Student: The target is a Rid family hydrolase from Streptomyces, with this sequence: MSDGIRRLGSDDPGETAAGSSRAVELPNGLVLVSGCTSTVDGVIADGGPYDQTVNAFNAALAALKELGLGAEHVVRTRTYLTHARDVDEAVRAHKQLFDAVRPAATTVIVAGLVDPRLVVQVEVEAYRGEGGGAA

The starting minibinder is: QYSDNYTLISAKVDEYNPDLRMYKLESKDGEIYWLNHYLDDNTVYVYSGEDVDVKEKLAVVGLDPDKVEIERGQYYTVKLLQ

Co-folded model of the target and the binder:
């Protein structure tokens, strides 16, 4: 059945196991990217909260790039942290990535993430718009 | 006193938080474990999915495992005592 929604998958077997997509694009141009972490090829990448935040957002931006979008299309970010003391580093990483774009942003502290070695997970929403540009 | 089940692979100062020391350990089975030590209040987070050898990991990174308070949750929160 066609619902007008474009669904982007990845090589992550967890998507098949959970019945999820890497990202979806609605007919109106809204794009929702599934949660991303500092995990590359099934391995948690080295680094502290700043680096994990950058890596997680870069994974989300890579998914947008496959849809022909870039950071300039990001309108919403959500950052989930396991330690309140890491907020300043996560915010600094967010500023480095999005200062020119200034999306709506939320940062919250959670009790944990699915792998306890992860200290950050992020979500991204983007909007293609009529003129749709690439960064 | 503690066994040699873990090897310290790296010890780094976080480029963005100079109070954060990050340690990477490898078990004999090749599993990787991280510890994050915040110097400003001597809190150590030991990240483990199923490993309960917290004191052994502290000893490997040069911290005194007998002068600690340990709280278990999703990860271990360790307060180093003076």
């Amino acid at each position: 059945m066609s619902d007008g929604i474009r669904r982007l998958g990845s090589d992550d077997p967890g998507e098949t196991a959970a019945g999820s997509s890497r990202a979806v694009e609605l007919p109106n141009g809204l794009v929702l990217v599934s949660g991303c972490t500092s995990t590359v090829d099934g391995v948690i990448a080295d680094g502290g909260p700043y680096d994990q935040t950058v890596n997680a957002f870069n994974a989300a931006l890579a998914a947008l790039k496959e849809l022909g979008l870039g950071a300039e299309h990001v309108v919403r970010t959500r950052t989930y942290l396991t330690h309140a003391r890491d907020v300043d580093e996560a915010v600094r990483a967010h500023k480095q990535l999005f200062d020119a774009v200034r999306p709506a942003a939320t940062t919250v502290i959670v009790a944990g993430l699915v792998d306890p070695r992860l200290v950050v997970q992020v979500e991204v929403e983007a909007y293609r718009g009529e003129g749709g540009g690439a960064a | 006193q503690y066994s040699d089940n873990y090897t310290l692979i790296s010890a780094k100062v976080d480029e963005y938080n100079p109070d954060l020391r990050m340690y990477k350990l490898e078990s004999k089975d090749g599993e990787i474990y991280w510890l994050n030590h915040y110097l400003d209040d001597n809190t150590v987070y030991v990240y483990s999915g199923e490993d309960v050898d917290v004191k052994e990991k502290l000893a490997v990174v040069g911290l005194d495992p007998d002068k600690v308070e340990i709280e278990r949750g999703q990860y271990y929160t360790v307060k180093l005592l003076q």

Tutor: Every structure and binding effect we discuss is a computational prediction rather than a measurement.

Student: What does S48→T do? The binder's loop serine only grazes target P116.

Tutor: Computed binding goes up, making this design the current lead. Threonine also just grazes P116, so its contacts don't explain the gain. Elsewhere, binder W34 gains a hydrogen bond to target D46, while binder Y45 stops packing against target R85.

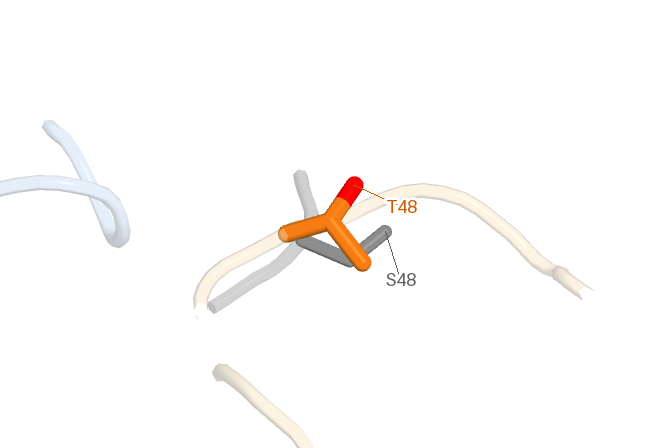
S48→T, with the old side chain gray and the new one orange; target residues, otherwise blue, are too distant to appear. These views use one predicted model apiece and draw its polar contacts as dashes; some don't hold up in repeat predictions, and the text doesn't count them.

Student: And Y75→Q, replacing a loop tyrosine that rests against target H83?

Tutor: The design ranks far worse. Glutamine hydrogen-bonds to the backbone of target P116 but gives up the packing on H83, apparently a poor trade in these surroundings.

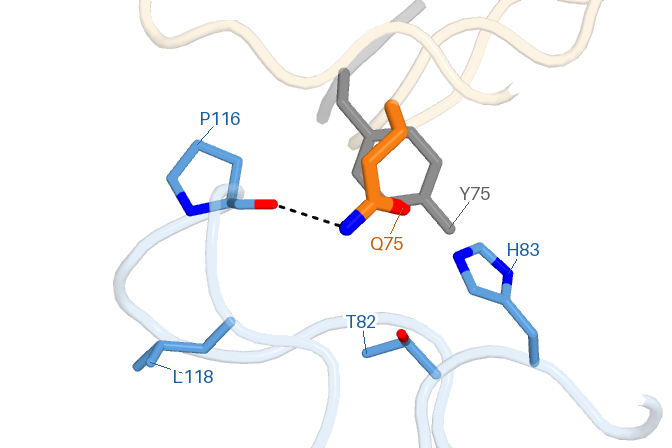
Y75→Q with target T82, H83, P116 and L118.

Student: Binder Y47, in a loop, hydrogen-bonds to target H83 and lies against R117 and V119. What about Y47→Q?

Tutor: The modelled interaction gets much weaker, and no reliable bound arrangement emerges. Polar glutamine probably cannot replace the ring's hydrophobic surface against R117 and V119.

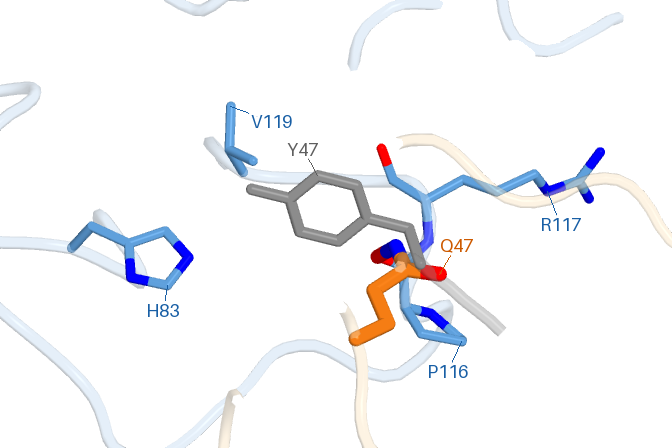
Y47→Q beside target H83, P116, R117 and V119.

Student: How does Y16→W + Y38→F + D40→F + Y45→H fare? Y16 touches target Y50 and has a backbone hydrogen bond to R92. Y38 touches target R85 and hydrogen-bonds to D86, D40 forms a salt bridge with R85, and Y45 meets target H83.

Tutor: Computed binding drops sharply, and the binder cannot be placed with confidence. Phenylalanine can supply neither the hydrogen bond nor the salt bridge, which may matter, but no single mutation can be blamed.

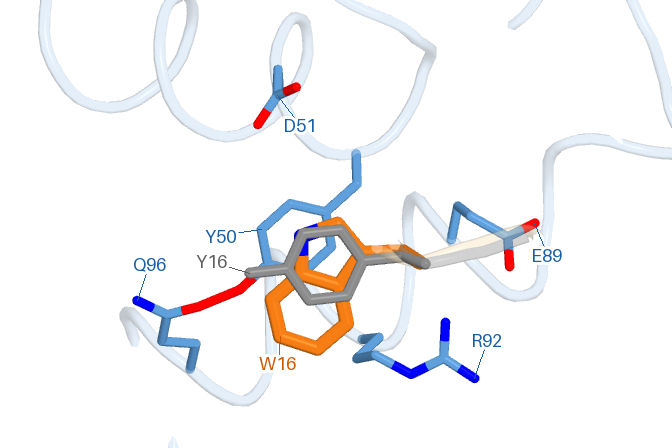
Y16→W, laid onto the current lead's pose, near target Y50, D51, E89 and R92.

Student: What about Y16→L + L20→T? Loop residue Y16 sits against target Y50, and L20, on the second strand, against target P49.

Tutor: It ranks far below the current lead, with no dependable pose. Both side chains shrink, perhaps leaving P49 and Y50 poorly covered.

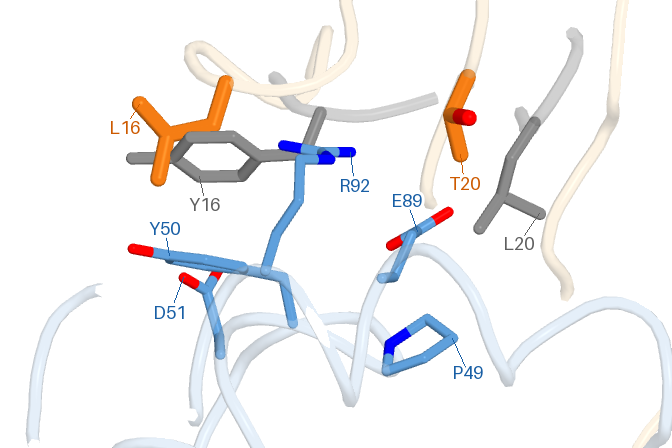
Y16→L + L20→T with target P49, Y50 and R92.

Student: Take D14→N + N17→D + M22→Q + Q74→D. D14 lies near the like-charged target D51, N17 touches target E89, M22 covers target G47, and Q74 hydrogen-bonds to the backbone of target L113.

Tutor: Computed binding goes down steeply, and the binder's position becomes uncertain. Although one repulsion is removed, aspartate at 17 could create another with E89, and position 22 loses its hydrophobic character.

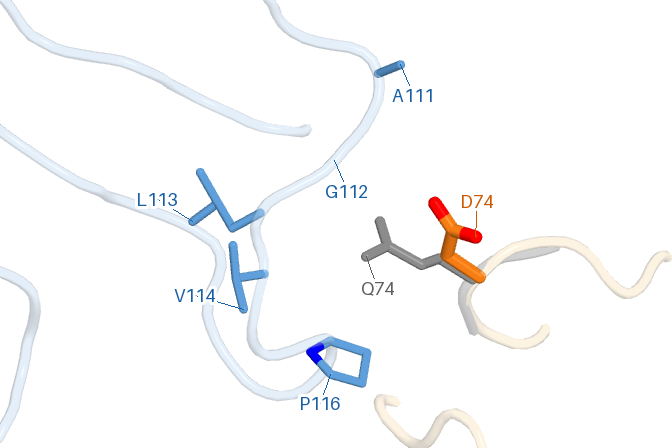
Q74→D, superimposed on the current lead's pose, near target G112, L113 and P116.

Student: And Y16→Q + D41→S + Y45→E + G49→A? In that order, the old residues lean on target Y50, pair with R85, contact H83 and brush P116.

Tutor: This design ranks much worse and yields no convincing complex. Removing two aromatic rings and a salt bridge together plausibly costs too much.

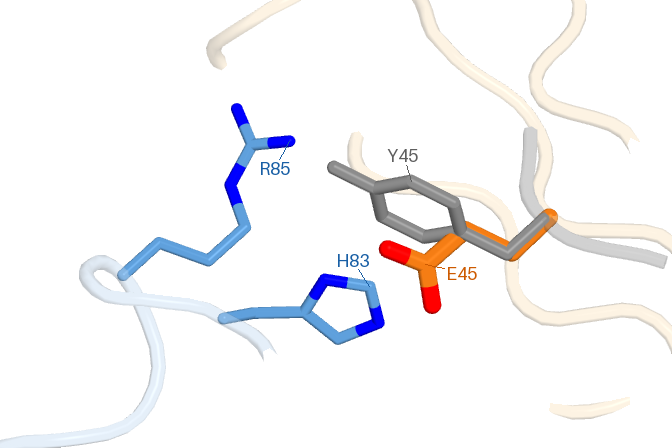
Y45→E, placed on the current lead's pose, with target H83 and R85.

Student: What does G49→N do alone, given that this loop glycine hardly reaches target P116?

Tutor: Computed binding is essentially unchanged, so glycine stays. Asparagine makes similarly faint contact with P116, and the shifts elsewhere, including binder Y47 settling against that proline, seem to bring no net benefit.

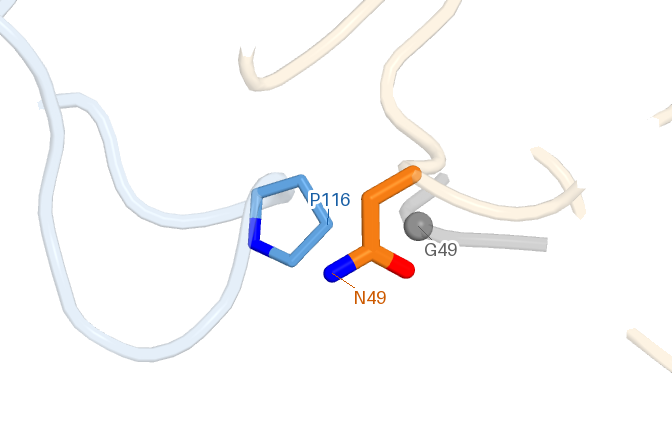
G49→N next to target P116.

Student: Consider Y16→I + N17→L + K24→M + T48→V. Y16 and N17 touch target Y50 and E89, strand residue K24 forms a salt bridge with target D46, and T48 skims target P116.

Tutor: The modelled interaction weakens greatly, leaving no trustworthy pose. Methionine cannot keep the salt bridge, and leucine may suit the acidic E89 poorly, though these effects cannot be separated from the rest.

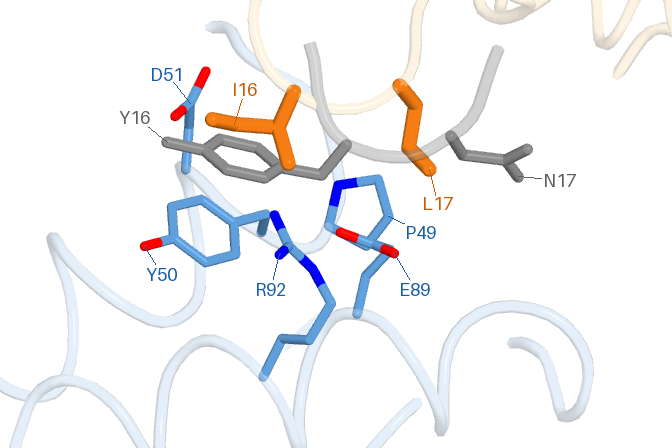
Y16→I + N17→L near target Y50, E89 and R92.

Student: What happens with M22→L + Q74→N? M22, on the second strand, lies over target G47, and loop residue Q74 bonds to the backbone of target L113.

Tutor: The design ranks better and becomes the current lead, keeping T48. Leucine covers both G47 and G48 of the target, while asparagine only brushes G112, L113 and P116. Glycines leave the backbone accessible to a nonpolar side chain, so the broader packing may explain the gain, but neither mutation appears alone.

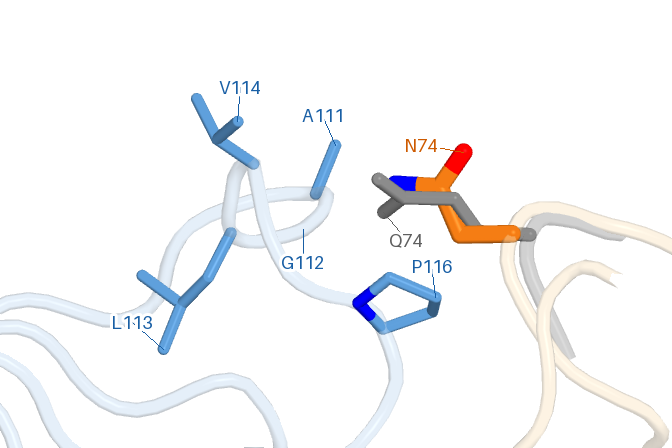
Q74→N with target G112, L113 and P116.

Student: How about L22→K + W34→Y + Y47→F + G49→F? L22 covers those glycines, and W34 touches target I44 and hydrogen-bonds to D46. Y47 engages target H83, R117 and V119, while G49 grazes target P116.

Tutor: Computed binding falls a long way. Lysine reaches only G47, Y34 lies against D46 and R117, and F49 meets target V114, D115 and P116. F47 keeps its packing and adds P116, but cannot hydrogen-bond to H83. The added contacts apparently fail to offset the losses, several of them along the target's I44 to P49 stretch.

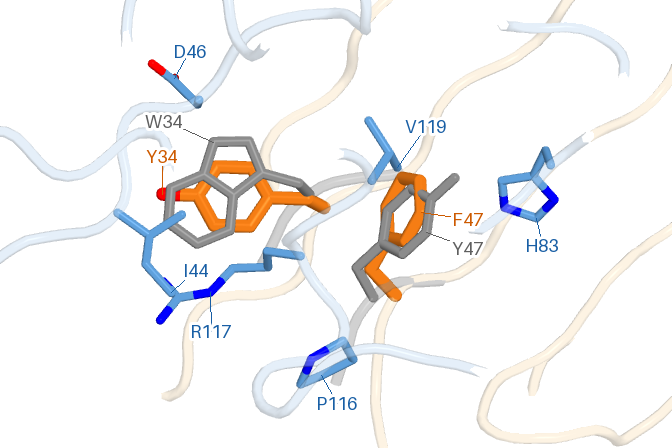
Y47→F + W34→Y among target I44, D46, H83, R117 and V119.

Student: And Y16→H by itself, at the position that meets target Y50 and R92?

Tutor: It ranks about the same, and the current lead keeps tyrosine. Histidine preserves both the Y50 packing and the backbone hydrogen bond to R92, suggesting that a smaller aromatic ring is enough.

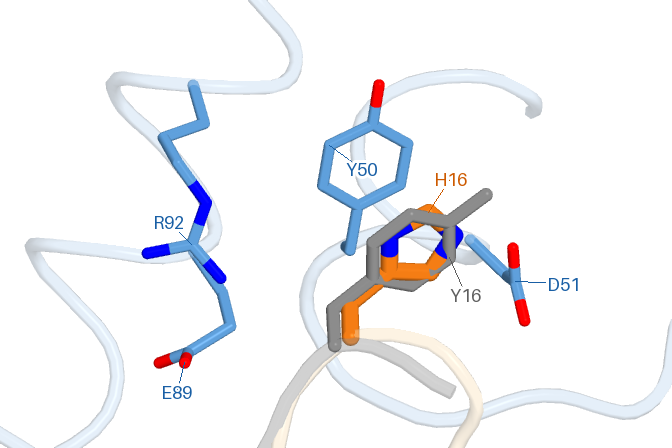
Y16→H beside target Y50, D51, E89 and R92.

Student: What of D14→E + Y45→F? D14 is near target D51, and Y45, on the fourth strand, rests on target H83.

Tutor: The modelled interaction gets far weaker, with no well-defined placement. A longer acid might approach the target's negative charges, or the tyrosine hydroxyl might matter, but the contacts don't settle why such conservative mutations cost so much.

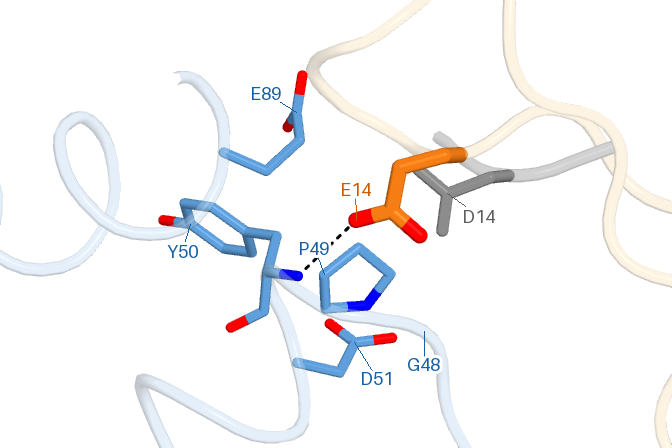
D14→E near target Y50, D51 and E89.

Student: Binder K67 is in a loop with no consistent target contact. What does K67→R do?

Tutor: Computed binding holds level, and the mutation is not kept. Arginine retains the charge and likewise finds no lasting partner on the target, which probably explains the indifference.

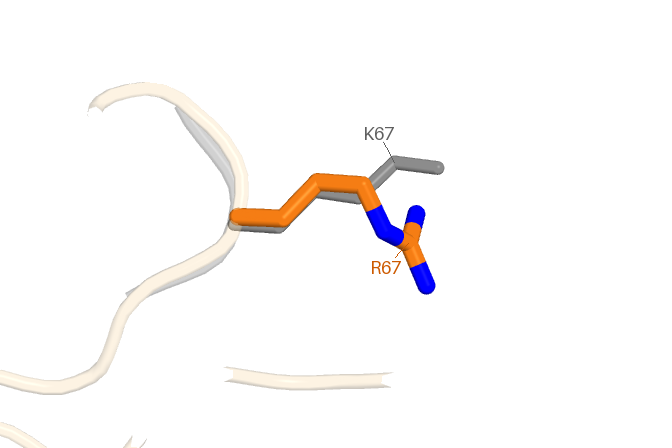
K67→R, with no target residue near enough to show.

Student: How does N36→H + Y47→L + G49→N + Y75→Q turn out? N36, on the third strand, has no stable target contact. Y47 hydrogen-bonds to target H83 and covers R117 and V119, G49 skims target P116, and Y75 leans on H83.

Tutor: Computed binding goes up, and all four mutations enter the current lead. H36 lightly touches target G47, G48, Q52 and V119. L47 keeps the packing on R117 and V119, and N49 settles against P116. Q75 also contacts P116, and hydrogen-bonds to H83 and the backbones of target P116 and L118.

Earlier, Y75→Q alone ranks far worse and G49→N alone changes little, so context matters. Perhaps the smaller leucine preserves hydrophobic contact while letting glutamine take over the bond to H83, though no design isolates that pair.

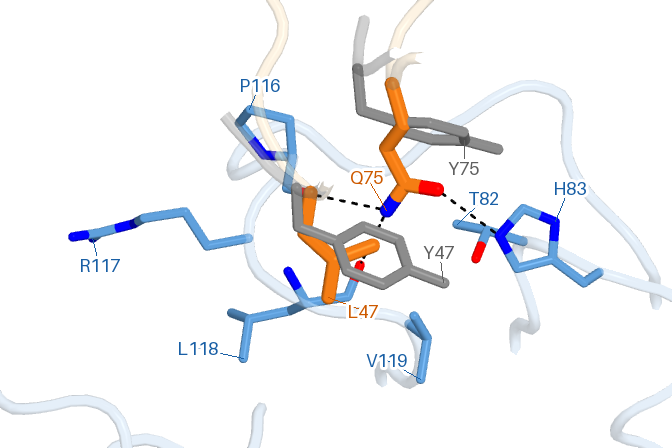
Y75→Q + Y47→L with target H83, P116, R117, L118 and V119.

Student: What about E50→L + V61→I? One is in a loop, the other in the helix, and neither regularly touches the target.

Tutor: The ranking hardly moves, so the current lead stands. Neither replacement engages the target, presumably leaving the extra hydrophobic surface nothing to contribute there.

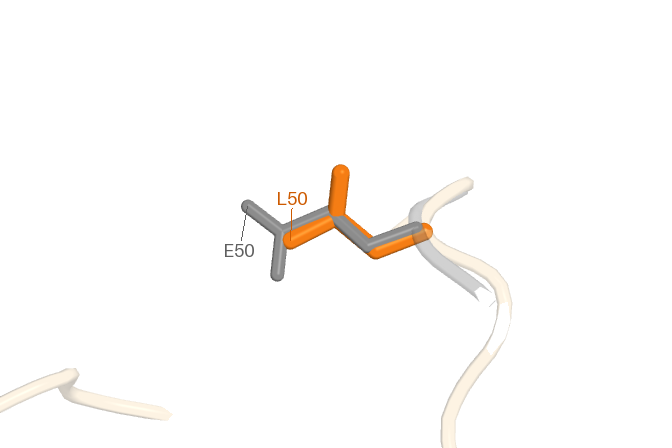
E50→L, with no target residue within drawing distance.

Student: And N74→D + Q75→Y? N74 now touches target G112 and hydrogen-bonds to the L113 backbone, while Q75 bonds to target H83, P116 and L118.

Tutor: The modelled interaction gets weaker. Aspartate only grazes target A111, G112 and P116. Tyrosine packs and hydrogen-bonds with H83, but the bonds to the target backbone disappear at both positions. Amides, which both donate and accept hydrogen bonds, seem to suit this loop better in the current lead.

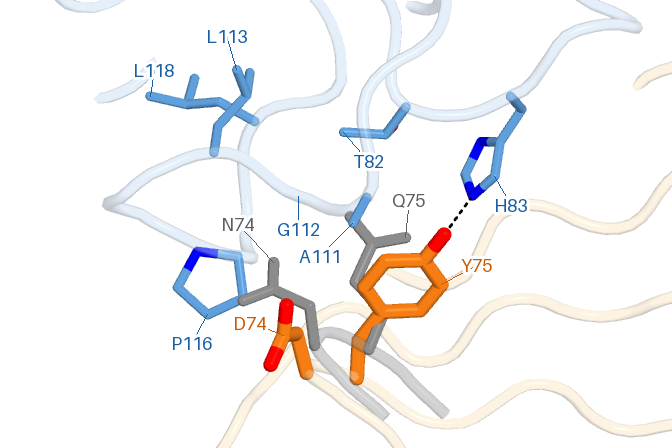
N74→D + Q75→Y near target H83, G112, L113, P116 and L118.

Student: What does Y16→K + Y38→D do? Y16 lies against target Y50, and Y38, on the third strand, touches target R85 and hydrogen-bonds to D86.

Tutor: It ranks far worse. Lysine still reaches Y50, and aspartate contacts R85 and forms a salt bridge with it, but the D86 bond is gone and binder Y45 loses its R85 packing. Another charge pair apparently cannot make up for the two tyrosines.

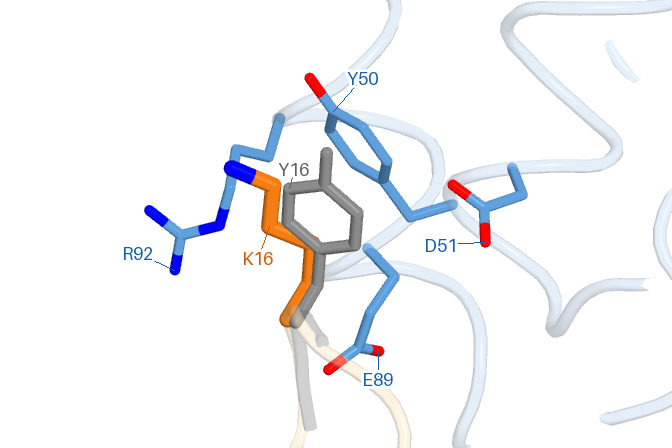
Y16→K with target Y50, D51, E89 and R92.

Student: Which design is best overall?

Tutor: The current lead, carrying M22→L + N36→H + Y47→L + S48→T + G49→N + Q74→N + Y75→Q. It ranks far better than the start, and its interface is predicted with confidence. Its sequence is: QYSDNYTLISAKVDEYNPDLRLYKLESKDGEIYWLHHYLDDNTVYVLTNEDVDVKEKLAVVGLDPDKVEIERGNQYTVKLLQ

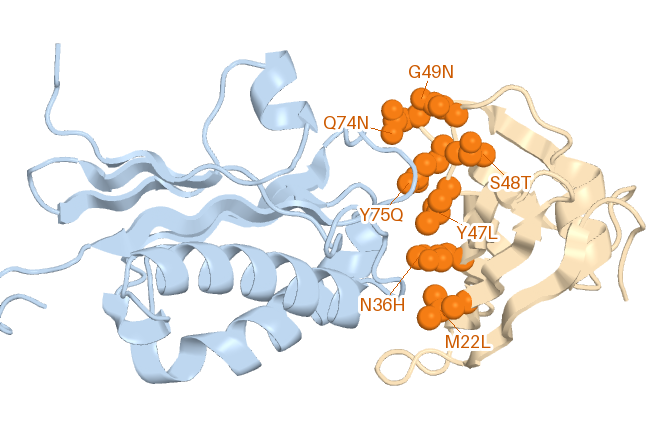
The whole final complex, with the target pale blue, the binder pale orange and the side chains that differ from the start as orange spheres.

Student: So what does this target want from a binder?

Tutor: The predictions favor nonpolar cover for the target's I44 to Y50 stretch: binder W34 on I44, L22 over G47 and G48, L20 on P49, and tyrosine or histidine at 16 against Y50. Target D46 takes a salt bridge from binder K24 and a hydrogen bond from W34. Around target H83, R85 and D86, the favored arrangement is tyrosines at binder 38 and 45 with aspartates at 40 and 41, although the evidence comes from combined mutations.

Along the target's G112 to V119 stretch, they favor a hydrophobic residue at binder 47 and amides at 49, 74 and 75, the latter two bonding to the target backbone. Glutamine at 75 is favored only in the company of L47, H36 and N49. The predictions argue against glutamine at 47, against stripping several aromatic contacts or salt bridges at once and, more tentatively, against new or longer acidic side chains near target D51, D86 and E89.